Recognition of a DUF4258 protein by an antibody Fv

A tryptophan, flanked on its strand by an aspartate and an isoleucine, marks this site on a DUF4258 domain-containing protein from Alphaproteobacteria. The binder is an antibody Fv that spans this strand and the preceding helix. All structures and binding effects described here are computed, and none is measured.

Target sequence: MLFYSAHADAVIAARKIEKIWVEKTLAAPDWIEPDPADLTVSRAFKQIEDFGNRVLRVAYRPIGADILVITVFFDRGARR

Starting Fv: VH: EVQLVESGGGLVQPGGSLRLSCAASGFTSSLSAMHWVRQAPGKGLEWVASISWIDGDTYYADSVKGRFTISADTSKNTAYLQMNSLRAEDTAVYYCARNRLVRSFEYWGQGTLVTVSS VL: DIQMTQSPSSLSASVGDRVTITCRASQSISNYLAWYQQKPGKAPKLLIYSASSLQSGVPSRFSGSRSGTDFTLTISSLQPEDFATYYCQQYSRNPLTFGQGTKVEIK

Here is the predicted structure of the unmutated complex.
């Protein structure tokens, strides 16, 4: 099950990010890495062709079989 | 219960083509990808291709890029691997596999044998 | 690309032995590593994900650990049904890559 924190919902709305892009990133990321500030959090990265090939970063925390999306943004510094 | 069943393997000459199918059942989420992993006789596992169940984005190993095409028909819960310009080194058991969100292959089919030989 | 190097390539052990298999990543993959068991003629079966998390239904005699880029699968007391080949796999980034495998034979 996929859940969004209140912060994630707010930034998705404010930055006009589509939730389908978040779902695509979590289903088949190009790569994943740990969050350096919080080791319980992972970052999934995917190049989004529908939005100028920008790289979406999804910060998430696994909770059992569920995933909590913590924040989302396009990371201009991210490269493979 | 999730089940994956491969079909379409067989004997084919070099340069030939073959289409594999992977029928899935028991999946309740579109938050995964379908993968093909092959194993040459007596050898280890090699990832071949992946397709996102959400949007059909595809990924390929360099060894098959340009020759193989992965696709999906989500209405039939089925993924396909179109294999063109087959070579002897493509001889392997081909498994389909499915991840549980973060790429570890939790679900595997039984495999289908592809033999590329004159 | 991230290379995964397993050792040993094979080993012989008796029922009840403690068996240790290692896997080294060519660069950091954090804890994004899985272990699989494969018996002859069968598909691989997931044992361990996230380096040390036991998959549901897998006996507790299996465990995984990480030290930097070195990963270990341990079978605390080998059983007859553990005769198999074991593979590690990184899923930190594409292309997804496996170790070359470790065959465990019963003495």
């Amino acid at each position: 099950m996929l859940f969004y924190s209140a912060h994630a919902d707010a930034v998705i709305a404010a930055r006009k990010i589509e939730k389908i892009w978040v779902e695509k990133t979590l289903a088949a990321p190009d790569w994943i890495e740990p969050d350096p500030a919080d080791l319980t959090v992972s970052r999934a990265f995917k190049q989004i062709e529908d939005f100028g090939n920008r790289v979406l970063r999804v910060a998430y925390r696994p909770i059992g079989a569920d995933i909590l999306v913590i924040t989302v943004f396009f990371d201009r510094g991210a490269r493979r | 219960e999730v089940q994956l069943v491969e079909s379409g393997g067989g004997l084919v000459q070099p340069g030939g083509s073959l289409r594999l199918s992977c029928a899935a059942s028991g999946f309740t989420s579109s938050l995964s990808a379908m993968h093909w992993v092959r194993q040459a006789p007596g050898k280890g596992l090699e990832w071949v291709a992946s397709i996102s169940w959400i949007d059909g984005d595809t990924y390929y190993a360099d060894s098959v890029k340009g020759r193989f095409t992965i696709s999906a028909d989500t209405s039939k819960n089925t993924a396909y691997l179109q294999m063109n310009s087959l070579r002897a080194e493509d001889t392997a058991v081909y498994y389909c596999a499915r991840n549980r969100l973060v790429r570890s292959f939790e679900y595997w089919g039984q495999g289908t044998l592809v033999t590329v030989s004159s | 690309d991230i290379q995964m190097t397993q050792s040993p390539s094979s080993l012989s052990a008796s029922v009840g032995d403690r068996v240790t298999i290692t896997c080294r990543a060519s660069q950091s993959i954090s804890n994004y590593l899985a272990w699989y068991q494969q018996k002859p003629g069968k598909a691989p079966k997931l044992l361990i994900y996230s380096a040390s998390s036991l998959q549901s239904g897998v006996p507790s005699r299996f465990s995984g650990s990480r030290s930097g880029t070195d990963f270990t699968l341990t079978i605390s007391s080998l059983q007859p049904e553990d005769f198999a080949t074991y593979y590690c796999q990184q899923y930190s980034r594409n292309p997804l890559t496996f170790g070359q495998g470790t065959k465990v034979e019963i003495k």

Antibody residues carry HC for heavy chain or LC for light chain and are numbered sequentially along each chain; unprefixed residues belong to the target. Initially, HC Leu31, HC Ile54 and HC Asp55 face the helix around Glu23 and Lys24, while HC Leu101 and HC Val102 reach Ile67 and Tyr60. The LC follows the strand from Asp30 through Trp31 to Pro34. Each mutant is compared with the reference, the best design so far.

Predicted affinity for HC Ser32 to Gly with HC Ile54 to Tyr is compromised. HC position 32 only grazes Ala27 in either form. The isoleucine lies against Ile20, Glu23, Lys24 and Ala27, whereas tyrosine finds no stable partner. The ring may fit this helical face poorly, although the changes are not tested separately. Neither is kept.

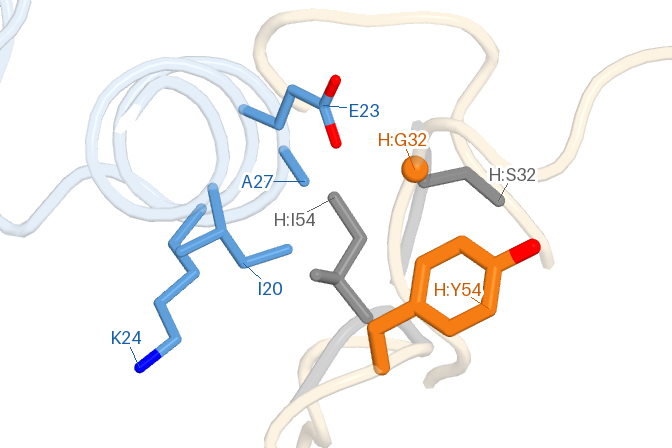
HC Ile54 to Tyr and HC Ser32 to Gly, with old side chains gray, new ones orange, and target Ile20, Glu23, Lys24 and Ala27 blue. The close-ups each come from a single predicted structure, whose polar contacts are dashed; the text counts only contacts that most of the models share.

Against the reference, HC Asp57 to Glu with LC Asn94 to Arg is predicted to win on binding. Both acids form a salt bridge with Lys46. The arginine trades a backbone hydrogen bond with Asp30 for a salt bridge and adds hydrogen bonds to the Pro29 backbone and Arg80. Pairing with Asp30 plausibly outweighs the like charge of Arg80. Both changes are carried forward.

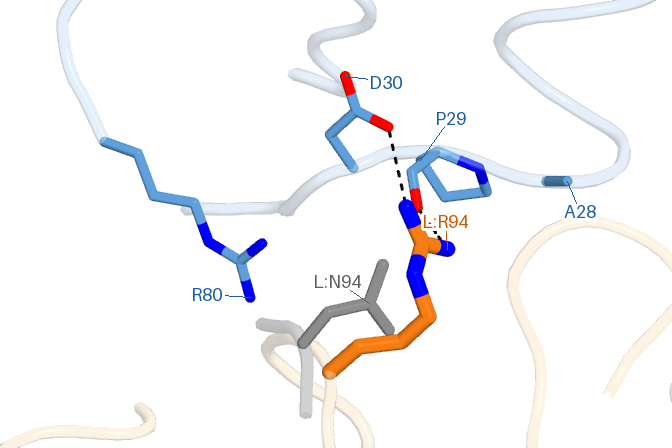
LC Asn94 to Arg, with target Pro29, Asp30 and Arg80.

Our calculations indicate that HC Asn99 to Thr favors complex formation. Neither side chain does more than brush Ala27, so the effect is probably indirect. Further along the loop, HC Leu101 gains contact with Leu2 and Ala27, and HC Val102 with Ile67, although LC Tyr91 eases off Ile32. This mutant becomes the reference.

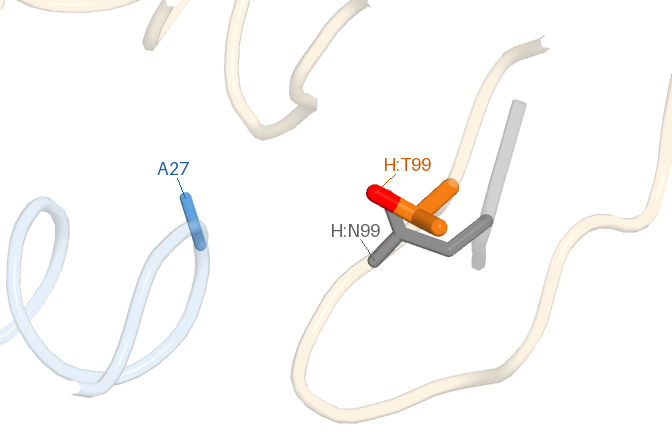
HC Asn99 to Thr, with target Ala27.

Predicted affinity for HC Val102 to Leu with LC Ser92 to Pro is severely compromised. The valine forms a backbone hydrogen bond with Leu26 and nestles among Leu26, Ile32, Tyr60 and Ile67; leucine retains only Ile32 and Tyr60. The proline preserves backbone pairing with Ile32 but replaces serine's additional hydrogen bond with nonpolar contact. Either loss could matter, and the reference stands.

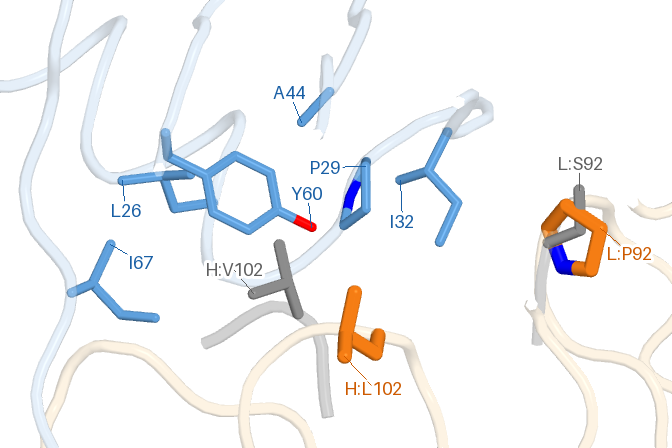
HC Val102 to Leu and LC Ser92 to Pro, with target Leu26, Ile32, Tyr60 and Ile67.

Against the reference, HC Val102 to Met with LC Ser92 to Val is expected to lose on binding. Methionine gives up the hydrophobic cluster and the bond to Leu26, merely skimming Ile67. LC Val92 still pairs with the Ile32 backbone but has no hydroxyl to offer. Hydrophobicity alone seems insufficient, and both changes are dropped.

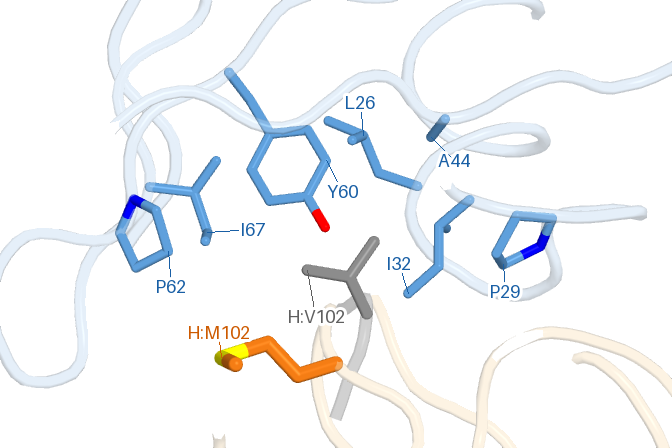
HC Val102 to Met, with target Leu26, Ile32, Tyr60 and Ile67.

Our calculations indicate that LC Tyr91 to Phe with LC Arg94 to Lys is roughly neutral toward complex formation. Either ring makes only marginal contact with Ile32. Lysine loses the bonds to Pro29 and Arg80 but keeps the Asp30 salt bridge and pairs with that residue's backbone, suggesting that either cation can serve. The reference is retained.

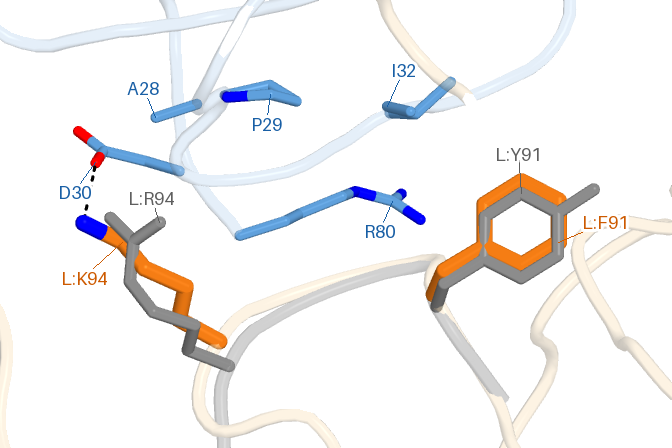
LC Arg94 to Lys and LC Tyr91 to Phe, with target Pro29, Asp30, Ile32 and Arg80.

Computed affinity for HC Leu101 to Asp with LC Tyr32 to Asn is greatly reduced. The leucine covers Leu2, Leu26, Ala27 and Ile67, while aspartate reaches only Ile67 and probably pays to bring a charge onto nonpolar surface. Asparagine still meets Ile32 but lacks tyrosine's hydrogen bonds to Ser42 and the Glu33 backbone. Neither change is kept.

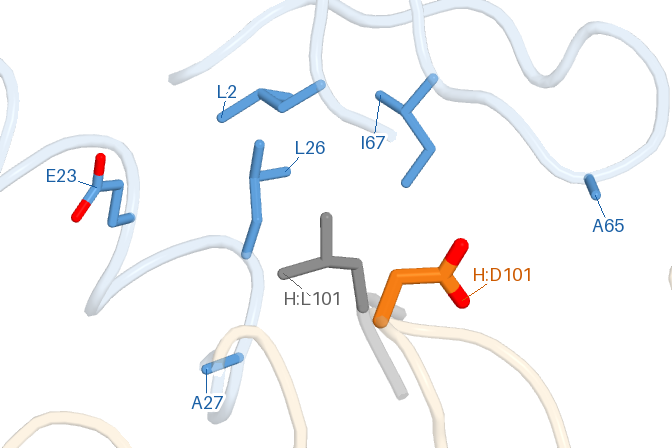
HC Leu101 to Asp, with target Leu2, Leu26, Ala27 and Ile67.

Against the reference, HC Leu101 to Pro with HC Val102 to Gly roughly ties on predicted binding. Glycine surrenders valine's packing and its bond to Leu26, and instead makes a backbone hydrogen bond to Tyr60. Proline rests on Leu26, Tyr60 and Ile67, perhaps compensating by covering much of the surface that valine leaves. The reference stays.

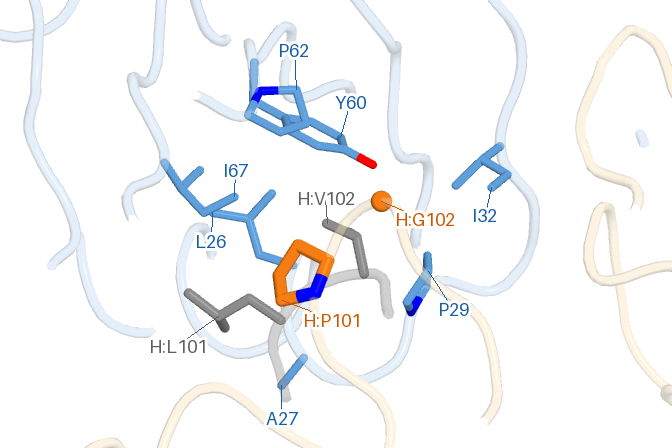
HC Leu101 to Pro and HC Val102 to Gly, with target Leu26, Tyr60 and Ile67.

Our calculations indicate that HC Glu57 to Asp with HC Leu101 to Gly disfavors complex formation. The shorter acid still pairs with Lys46, but glycine scarcely reaches the patch that leucine covers. Lost hydrophobic contact is therefore the likelier cause, and the mutant is set aside.

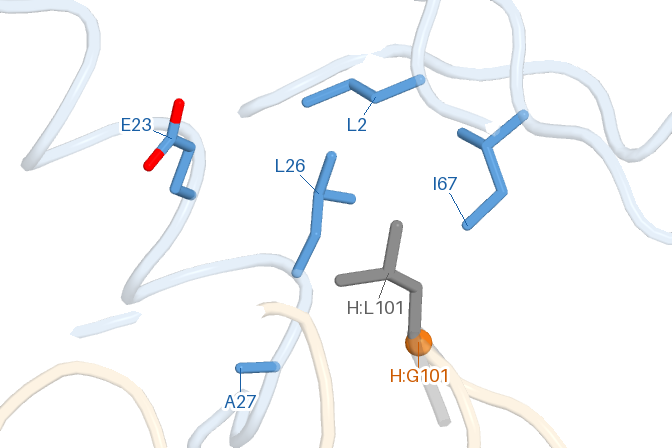
HC Leu101 to Gly, with target Leu2, Leu26, Ala27 and Ile67.

Modelled affinity for HC Leu31 to Asn with HC Asp55 to Lys is severely compromised. The polar asparagine abandons leucine's contacts with Leu2 and Glu23. The charge reversal breaks the salt bridge to Lys24, and the new lysine pairs with Asp50 instead. That pairing apparently cannot offset the losses along the helix, and both changes are discarded.

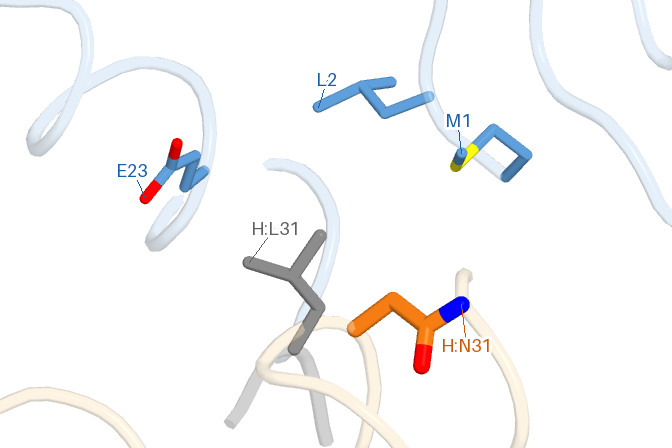
HC Leu31 to Asn, with target Met1, Leu2 and Glu23.

Against the reference, HC Val102 to Pro with LC Tyr32 to Trp is predicted to lose heavily on binding. Proline, which has no amide hydrogen, loses the backbone bond to Leu26 and leaves the hydrophobic cluster for Pro62. Tryptophan stays against Ile32 and Ser42 but does not reproduce tyrosine's hydrogen bonds. The reference is unchanged.

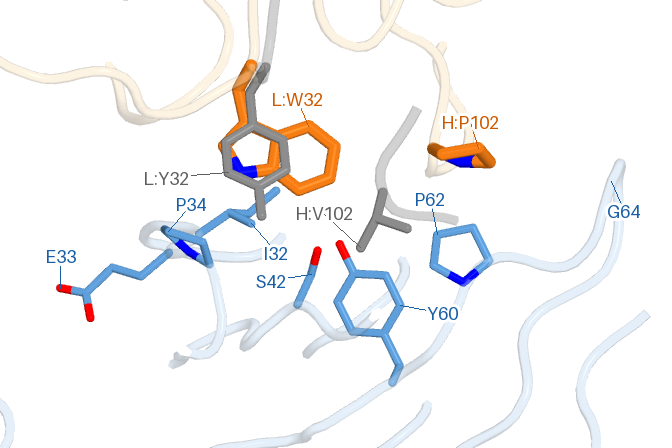
LC Tyr32 to Trp and HC Val102 to Pro, with target Ile32, Glu33, Ser42 and Pro62.

Our calculations indicate that HC Val102 to Leu alone strongly disfavors complex formation. Leucine contacts Leu26, Pro29 and Tyr60 but loses Ile32, Ile67 and the backbone bond to Leu26, while HC Leu101 lifts from Leu2 and Ala27. In this setting the longer side chain seems to unseat the loop, and it is not adopted.

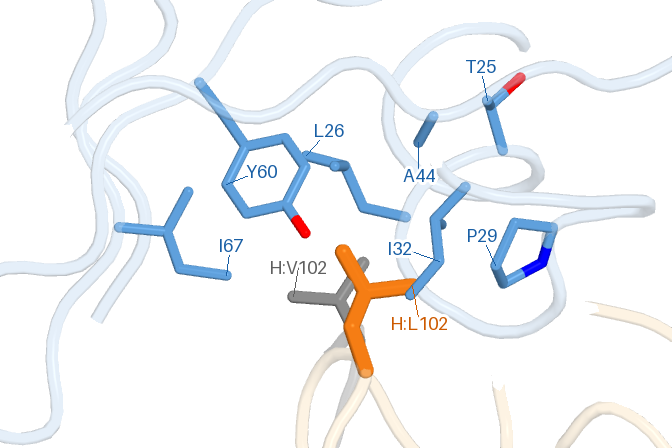
HC Val102 to Leu, with target Leu26, Pro29, Ile32, Tyr60 and Ile67.

Predicted affinity for HC Ala33 to Val with HC Arg100 to Gln is improved. Where alanine hardly reaches Ala27, valine sits against Ala27 and Ala28, plausibly filling space beside these small residues. The arginine only grazes Ala65, and glutamine has no lasting contact, so any contribution it makes is not evident at the interface. Both changes enter the reference.

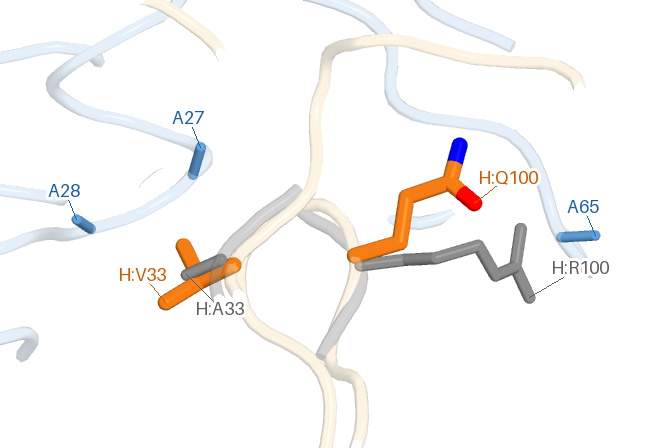
HC Ala33 to Val and HC Arg100 to Gln, with target Ala27, Ala28 and Ala65.

Against the reference, HC Val102 to Leu with HC Arg103 to Tyr is expected to win on binding. The arginine lies loosely near Gly64 and Ala65, whereas tyrosine settles on Ala28 and Pro29 and hydrogen bonds to the Pro29 backbone. This time leucine keeps the backbone bond to Leu26 while contacting Tyr60 and Ile67. The tyrosine, the preceding pair of changes, or both may let the loop accommodate it. This mutant becomes the reference.

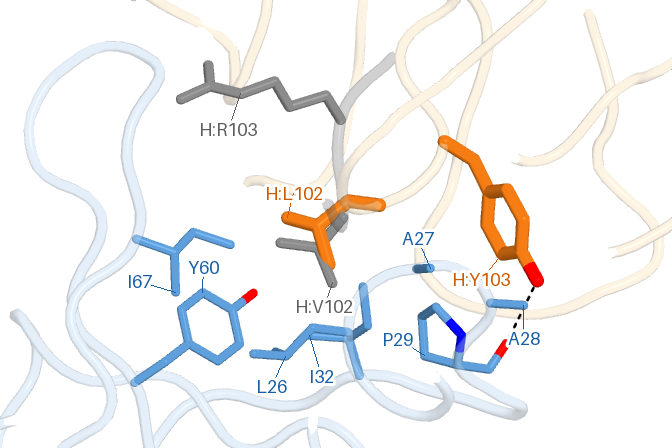
HC Val102 to Leu and HC Arg103 to Tyr, with target Leu26, Ala28, Pro29, Tyr60 and Ile67.

Our calculations indicate that HC Tyr103 to Gly with LC Arg93 to Gly strongly disfavors complex formation. The first change removes the contacts with Ala28 and Pro29, and the second removes the side chain lying against Trp31. The glycines may also loosen their loops, and their separate costs are unresolved. Neither is kept.

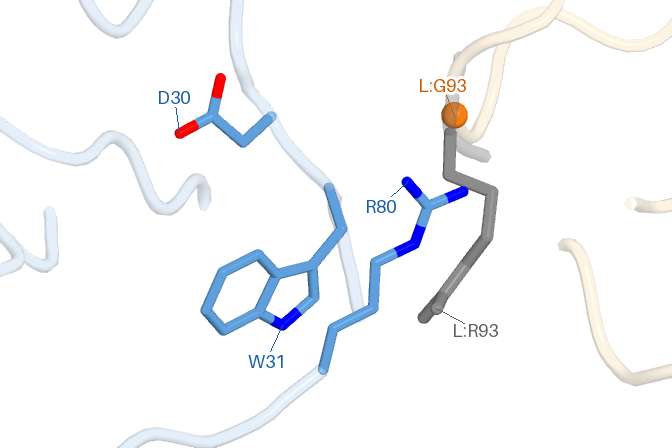
LC Arg93 to Gly, with target Asp30, Trp31 and Arg80.

The best design overall thus carries HC Val33, HC Glu57, HC Thr99, HC Gln100, HC Leu102, HC Tyr103 and LC Arg94. It is predicted to bind far better than the starting Fv, with a confidently modelled interface.

Final Fv: VH: EVQLVESGGGLVQPGGSLRLSCAASGFTSSLSVMHWVRQAPGKGLEWVASISWIDGETYYADSVKGRFTISADTSKNTAYLQMNSLRAEDTAVYYCARTQLLYSFEYWGQGTLVTVSS VL: DIQMTQSPSSLSASVGDRVTITCRASQSISNYLAWYQQKPGKAPKLLIYSASSLQSGVPSRFSGSRSGTDFTLTISSLQPEDFATYYCQQYSRRPLTFGQGTKVEIK

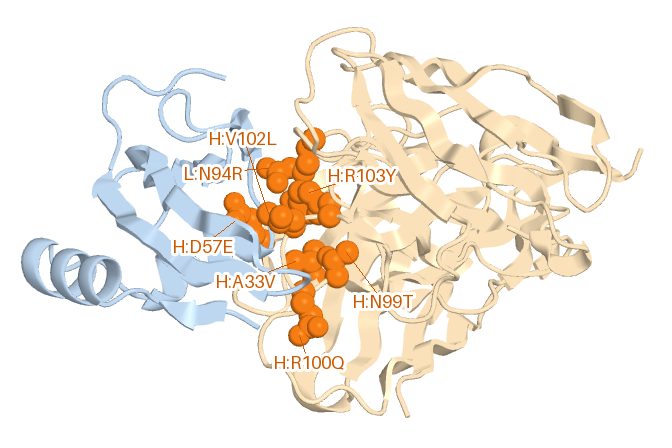
The final complex, with the target pale blue, the Fv pale orange, and side chains that differ from the start as orange spheres.

For this target, the predictions favor nonpolar cover over Leu26, Tyr60 and Ile67 from HC positions 101 and 102. Leucine suits the first, and designs with aspartate or glycine there fare worse. The second depends on context: valine serves, leucine appears in an improved design only when the backbone bond to Leu26 survives, and glycine is tolerated beside HC Pro101. HC Thr99 seems to support this loop indirectly, while HC Val33 and HC Tyr103 cover the stretch from Ala27 to Pro29.

Around that core, the favored designs keep aliphatic HC Leu31 and HC Ile54 on the helix, acids at HC positions 55 and 57 opposite Lys24 and Lys46, and a cation at LC position 94 opposite Asp30. Along the strand they keep the hydrogen bonds of LC Tyr32 and LC Ser92 and the long side chain of LC Arg93 against Trp31. Although most of the evidence comes from paired changes, the predictions argue against stripping these side chains, placing polar groups on the nonpolar patches, or adding bulk at the cost of hydrogen bonds.